# Mutating a nanobody against a Eubacteriales helix-turn-helix protein

The surface this nanobody covered was a patchwork of helices and loops, mixing exposed backbone with hydrophobic and charged side chains. It belonged to a helix-turn-helix domain-containing protein from Eubacteriales, possibly just one domain of it. None of these binders was made or assayed; all structures and binding effects were computed.

Target sequence: MNDRIKELRSALGMNQTEFGKQIGIKQTTVAGYENGTRAPSDAVVLSICREFHVSEAWLRDGIEPMYVAMDDSDELNRIFEEIGASDDELIKAAIRVYWRLDEREKAAIGKLTSDLVAELDKKKNPGE

Starting nanobody: EVQLVESGGGLVQAGGSLRLSCVASGITIRSNPMAWYRQPPGNERDWVATILRGHGHYADSVKGRFTVSRDNAKNTLYLQMNSLEPEDTATYYCWDSRNDIWGQGTLVTVSS

Predicted structure:
Amino acid sequence: MNDRIKELRSALGMNQTEFGKQIGIKQTTVAGYENGTRAPSDAVVLSICREFHVSEAWLRDGIEPMYVAMDDSDELNRIFEEIGASDDELIKAAIRVYWRLDEREKAAIGKLTSDLVAELDKKKNPGE
Amino acid sequence: EVQLVESGGGLVQAGGSLRLSCVASGITIRSNPMAWYRQPPGNERDWVATILRGHGHYADSVKGRFTVSRDNAKNTLYLQMNSLEPEDTATYYCWDSRNDIWGQGTLVTVSS
């Protein structure tokens, strides 16, 4: 575990002070974890995993992958940040137009999309 | 060839804003931890921010003022810098953790 804490910190580009600040611990405590003179409590392990989106199995036992799979909510937030930072004015305009639709208009688009997907699936998986 | 190229630096008044860009070529940055550092004149390079899986982590000195983000379609890392102070004057560098590659830097000067 001590080597993997150092690996994570190095991958983040942080020194021990900066890393400790992200999870509310002192530099000397981080140093103790990395050199093996201290063992992190379960609470500290969970804090590292939560803050940096790291797999507990990887951190504790070295079981790949290093990073947890993002849930749909986290992925969506990341996508919106990327779109906002981009110069893609077409996608930004499309989002604005869709969001300004009323509930009836959104429902109609949803039904059209569902019907279209179902129709295309008939071609892809014709009556097995 | 693998390169990171920063841009968007310049002269700005205190309280102003800038957005820095770091365009990657020869590599895909989609999943990599990436960071911004800055080197004030006559000082060592300091960590500013890291993006990991769409989540930003920040040095205390910039928290709440700077936002790191990534556009995977353009293979570009950004640093939005708001409420700039003269102490933010530095050459700003982007870094790709996986390949251990640095950009050339872009100078930001904040005048009072």

Numbering runs sequentially along each chain, with no antibody scheme. Each round mutated the best design so far, called the template, and was compared with it.

## 1. H to Y at position 57

The binder's H57, in CDR2, packed against the target's M14, E51 and F52 and hydrogen-bonded to E51. Changing it to Y was predicted to benefit binding, and the variant became the template. Y57 kept that packing, reached the target's Q22 and hydrogen-bonded to the backbone of E51. The larger ring probably filled this partly hydrophobic site better.

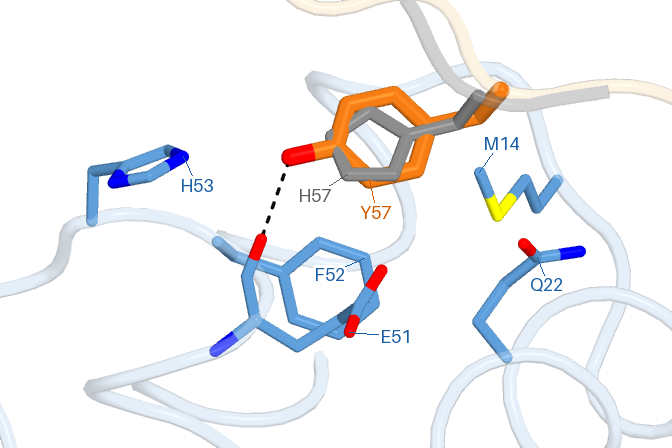
H to Y at position 57, with the old side chain gray, the new one orange and the target's M14, Q22, E51, F52 and H53 blue. The close-ups each come from a single predicted structure, whose polar contacts are dashed; some don't hold up in repeat predictions, and the text doesn't count them.

## 2. H to Y at position 55

Also in CDR2, H55 rested on the target's H53 and hydrogen-bonded to it and to R78. With Y in its place, the binder was predicted to bind better, so this mutation was carried forward too. Y55 packed against the target's H53, M70 and D74 and hydrogen-bonded to D74, while the binder's W95 left the target's A11. A broader aromatic face may have suited this patch.

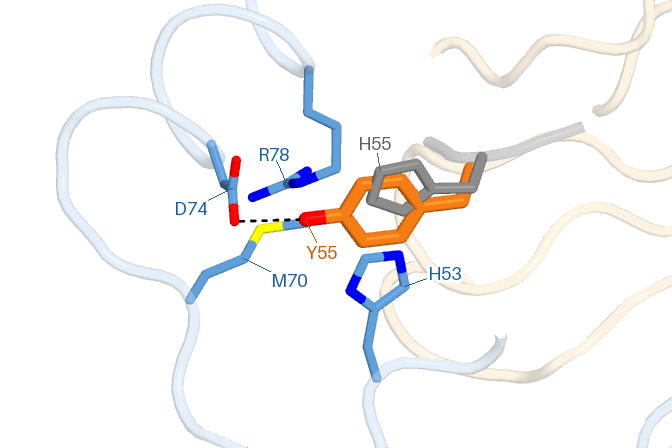
H to Y at position 55, beside the target's H53, M70, D74 and R78.

## 3. S to R at position 97

S97, in CDR3, touched the target's A11 and hydrogen-bonded to its backbone. With R there, the predicted grip on the target weakened sharply, and the template stayed. R97 touched the target's S10 and A11 and bonded to the S10 backbone instead. The binder's Y57 rearranged, and its D60 lost a salt bridge to the target's K21. Arginine was probably too long for this spot against the helix.

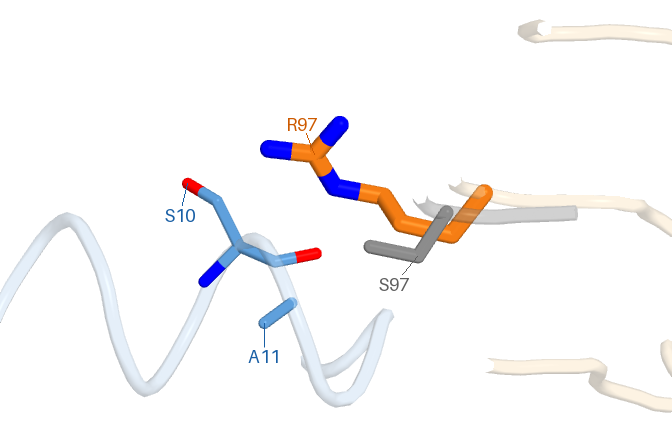
S to R at position 97, beside the target's S10 and A11.

## 4. Y to V at position 55

The template's Y55 lay against the target's H53, M70 and D74, with a hydrogen bond to D74. Valine was predicted to harm binding and was dropped. It touched only H53, and the binder's framework residues R19 and K74 lost their links to the target's A85 and D87. A short, branched side chain seemed a poor substitute for a ring.

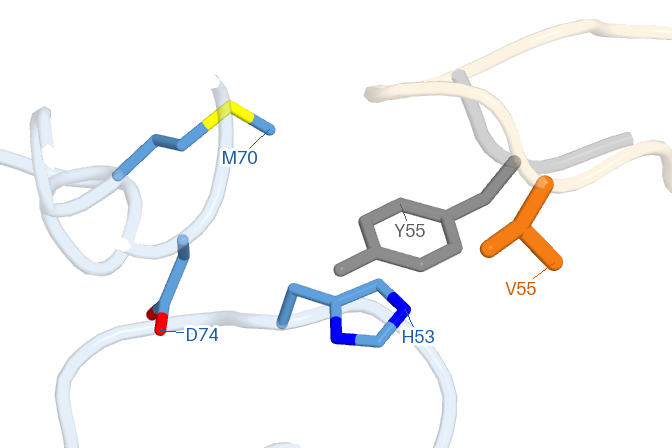
Y to V at position 55, beside the target's H53, M70 and D74.

## 5. Y to K at position 57

Y57 packed against the target's M14, E51 and F52 and bonded to the E51 backbone. With K in place, the binder was expected to bind far worse, and it was discarded. No reliable pose emerged, so there were no contacts to read. Lysine might have paired with E51, but presumably could not replace a flat ring against M14 and F52.

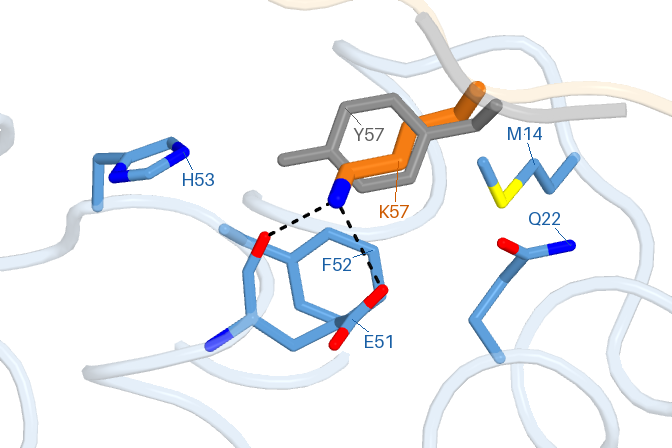
Y to K at position 57, with the target's M14, Q22, E51, F52 and H53.

## 6. Y to F at position 57

This mutation removed the hydroxyl from Y57, which bonded to the target's E51 backbone and packed on M14, E51 and F52. Predicted binding persisted about unchanged, and the template kept Y. F57 preserved the packing without the hydrogen bond, suggesting that the ring did most of the work.

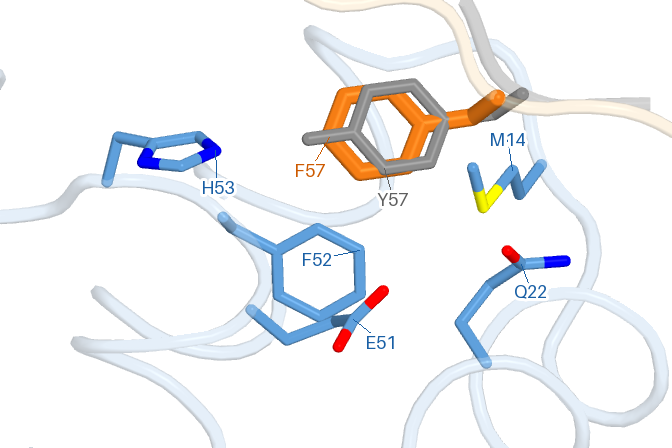
Y to F at position 57, beside the target's M14, Q22, E51, F52 and H53.

## 7. G to D at position 54 and Y to N at position 57

In CDR2, G54 only grazed the target's M70, R78 and E81, while Y57 sat against M14, E51 and F52. Together, the mutations were predicted to be severely detrimental, and neither was kept. The model found no convincing pose. Losing the ring was a likely cause, but the new aspartate could also have contributed.

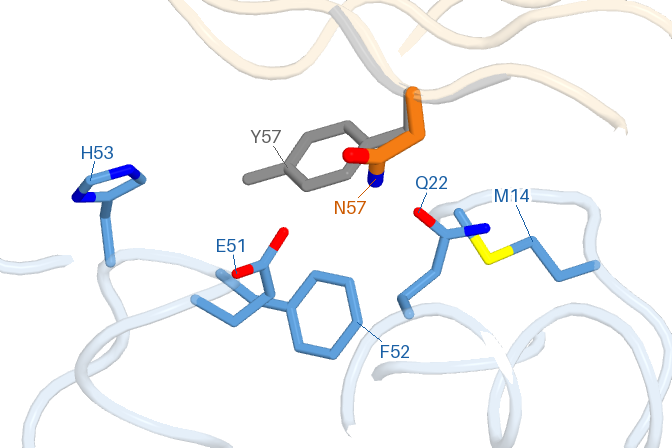
Y to N at position 57, with the variant laid onto the earlier pose near the target's M14, Q22, E51, F52 and H53.

## 8. S to T at position 97

S97 touched the target's A11 and bonded to its backbone. With T, the binder was predicted to bind about the same, so S stayed. T97 kept the bond and packed on the target's G13, suggesting that a small hydroxyl side chain suited the site. The binder's D60 again lost the target's K21, so that loss alone was unlikely to explain round 3.

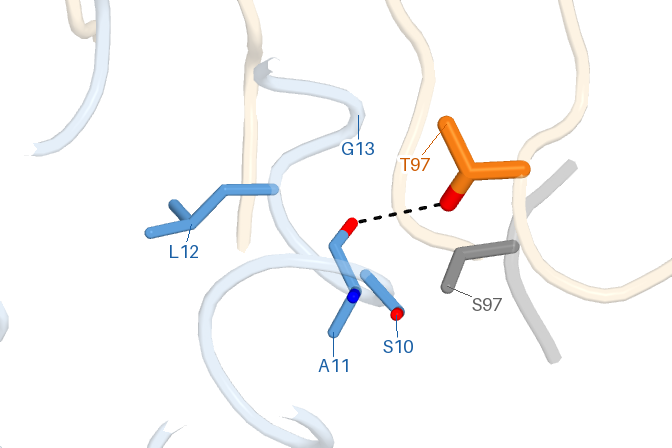
S to T at position 97, beside the target's S10, A11, L12 and G13.

## 9. Y to T at position 57

Threonine replaced the ring that lay against the target's M14, E51 and F52. Binding was expected to weaken greatly, and the template was unchanged. The variant could not be placed on the target with confidence. Since F had been tolerated and K had not, the missing aromatic surface was the likeliest reason.

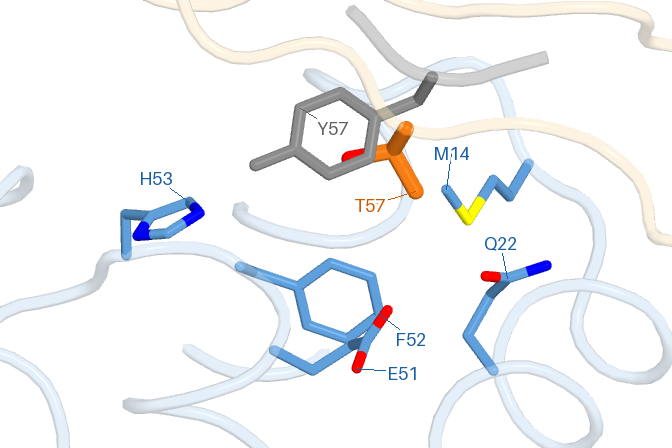
Y to T at position 57, with the target's M14, Q22, E51, F52 and H53.

## 10. G to T at position 54

G54 made only glancing contact with the target's M70, R78 and E81. Threonine was predicted to be neutral and was not adopted. T54 packed on R78, but the binder's Y55 lost its M70 contact and D74 hydrogen bond, and its R19 let go of the target's A85. The gain and losses may have cancelled.

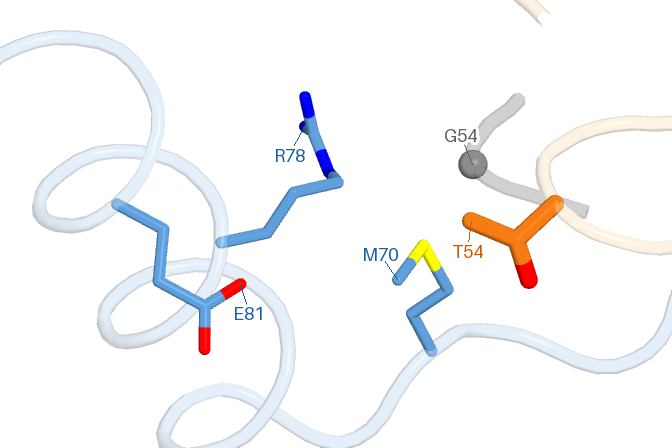
G to T at position 54, beside the target's M70, R78 and E81.

## 11. Y to R at position 55

Y55 spanned the target's H53, M70 and D74. With R there, modelled binding was far worse, so Y remained. R55 left that patch for a salt bridge with the target's E51, and the binder's R19, Y58 and K74 lost their links to the target's A85, Q22 and D87. The new charge pair apparently came at the cost of the wider fit.

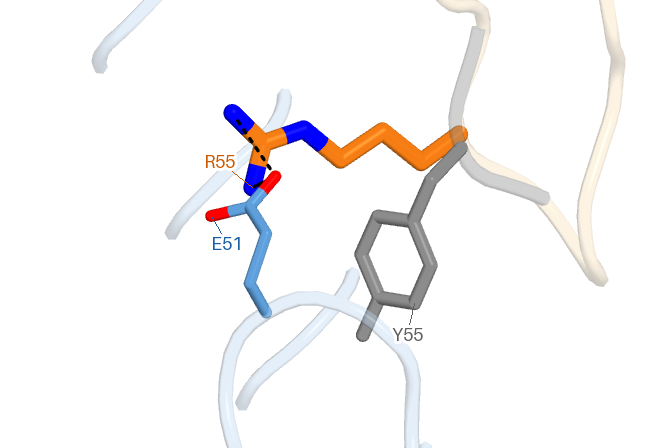
Y to R at position 55, with the old binder laid onto the new pose beside the target's E51.

## 12. Y to N at position 58 and A to T at position 59

In CDR2, Y58 bonded through its backbone to the target's Q22, and A59 had no steady contact. With both mutated, predicted binding held roughly level, and the pair was not kept. N58 only brushed Q22, while T59 hydrogen-bonded to the target's E18. One polar contact may simply have replaced another.

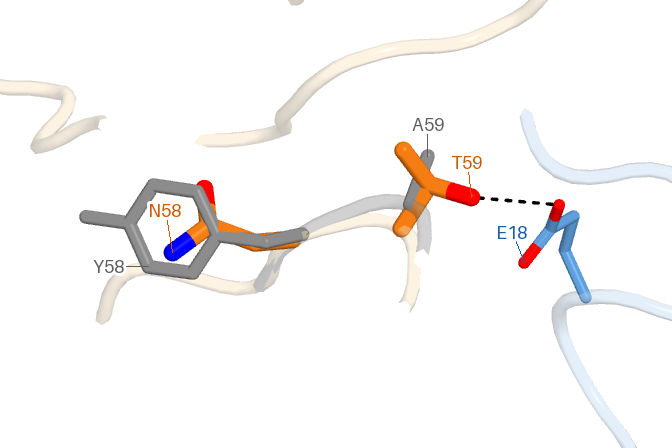
Y to N at position 58 and A to T at position 59, near the target's E18.

## 13. Y to A at position 55

Alanine removed the ring that covered the target's H53, M70 and D74. This was predicted to be detrimental, and the template stood. A55 scarcely reached H53, and the binder's Y58 and K74 lost their links to the target's Q22 and D87. Like valine, it was probably too small.

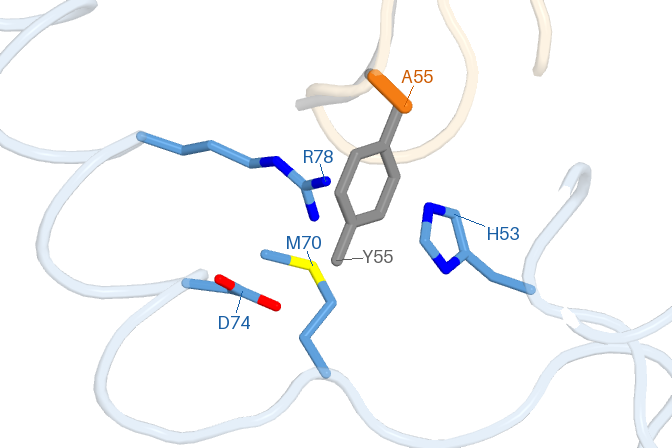
Y to A at position 55, beside the target's H53, M70, D74 and R78.

## 14. Y to F at position 55

Y55 packed on the target's H53, M70 and D74 and hydrogen-bonded to D74. With F, the binder was expected to bind about as well, and Y was retained. F55 packed only on H53, so the D74 bond looked dispensable. Valine had also touched only H53, so the contacts did not explain the difference, though a ring may have covered it better.

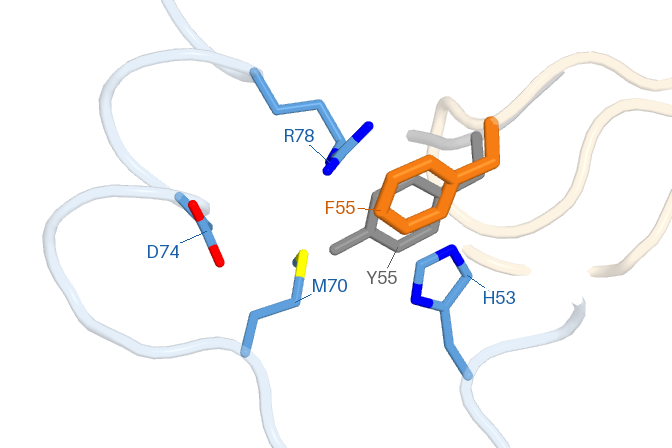
Y to F at position 55, beside the target's H53, M70, D74 and R78.

## 15. Y to P at position 55 and Y to H at position 57

Y55 lay on the target's H53, M70 and D74, and Y57 on its M14, E51 and F52. Replacing both was expected to weaken binding drastically, and the variant was set aside. It gave no dependable pose. H57 undid an earlier gain and proline may have distorted CDR2, but their shares could not be separated.

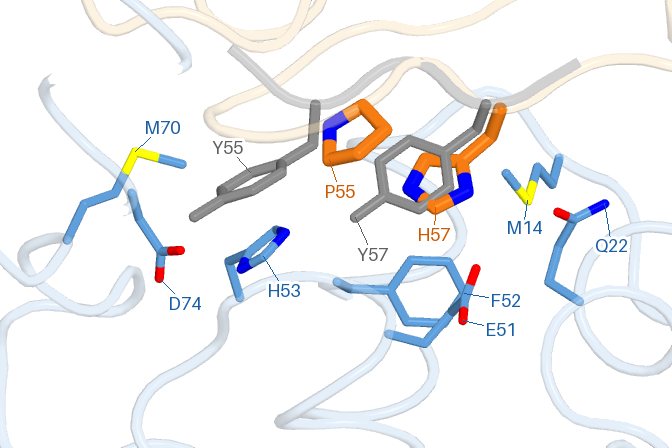
Y to P at position 55 and Y to H at position 57, with the target's M14, E51, F52, H53, M70 and D74.

## 16. T to V at position 50 and R to M at position 53

In CDR2, T50 packed on the target's L12 and bonded to its backbone, while R53 bonded to the target's V68 backbone. The pair was predicted to be neutral and was not carried forward. Both bonds disappeared, but V50 still touched L12, M53 packed on the target's H53 and Y67, and the binder's W47 bonded to the L12 backbone. These contacts may have compensated.

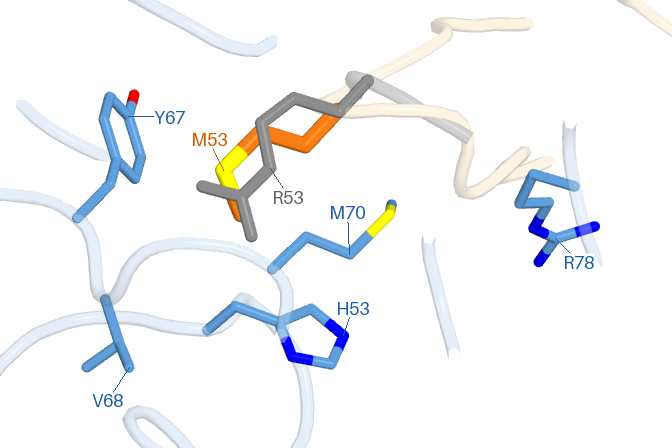
R to M at position 53, beside the target's H53, Y67, V68, M70 and R78.

## 17. Y to F at position 58

Y58 used its backbone to bond to the target's Q22. With F in place, computed binding was about the same, and the template was left alone. F58 only grazed Q22, and the binder's W95 regained the target's A11. As in round 12, this side chain seemed to matter little.

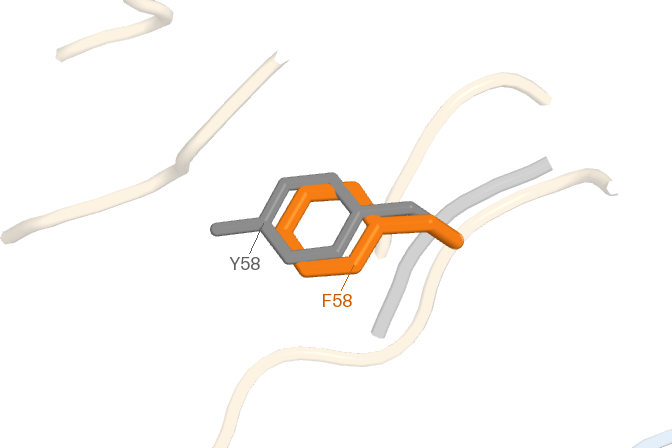
Y to F at position 58, with no target residue close enough to draw.

## 18. S to D at position 31 and L to N at position 52

S31, in CDR1, had no steady target contact, while L52, in CDR2, packed on the target's L12 and Y67. With both mutations, binding was expected to strengthen, and this became the template. D31 likewise made no steady contact, while N52 kept the packing and added a hydrogen bond to Y67. That bond offered a plausible explanation, but neither mutation was tried alone.

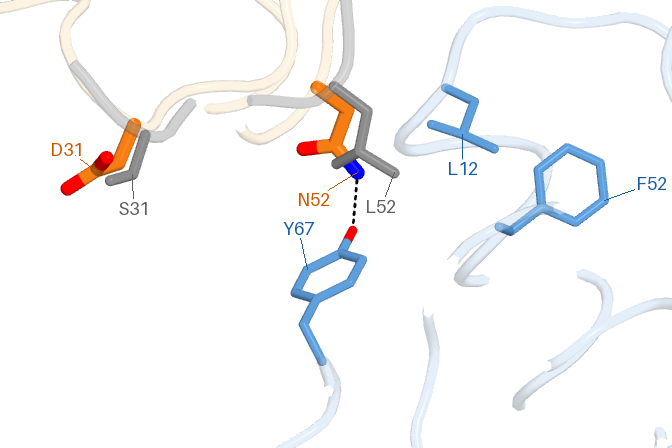
L to N at position 52 and S to D at position 31, with the target's L12, F52 and Y67.

## What the predictions favored

The best design carried D31, N52, Y55 and Y57. It was predicted to bind far better than the start, with moderate confidence in the modelled interface.

Final nanobody: EVQLVESGGGLVQAGGSLRLSCVASGITIRDNPMAWYRQPPGNERDWVATINRGYGYYADSVKGRFTVSRDNAKNTLYLQMNSLEPEDTATYYCWDSRNDIWGQGTLVTVSS

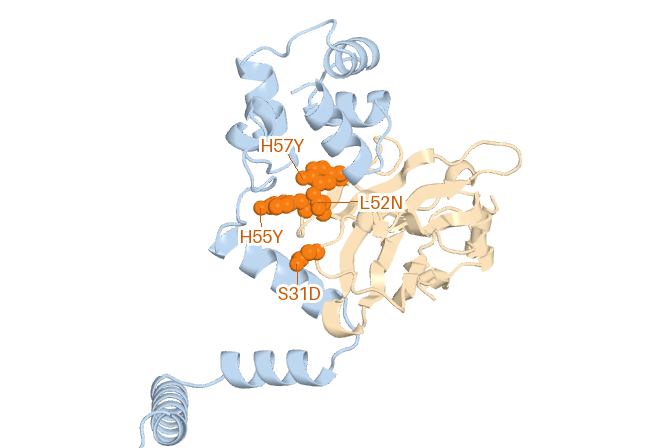
The final complex, with the target pale blue, the binder pale orange and the side chains that differ from the start as orange spheres.

The predictions favored an interface built around CDR2, with Y or F at binder position 57 against the target's M14 and F52, and at 55 against its H53. The rings seemed to matter more than their hydroxyls. N52, packing on the target's L12 and bonding to Y67, was favored in combination with D31. Position 97 suited a small S or T bonded to the target's A11 backbone.

The binder's Y37 and W95 on the target's G13, and its W47 on M14 and E18, supported the interface but were never varied. Positions 50, 53, 54, 58 and 59 tolerated some changes without predicted gain. The predictions argued against shrinking either key ring, and against long, positively charged side chains at 55, 57 or 97, even where a salt bridge was available.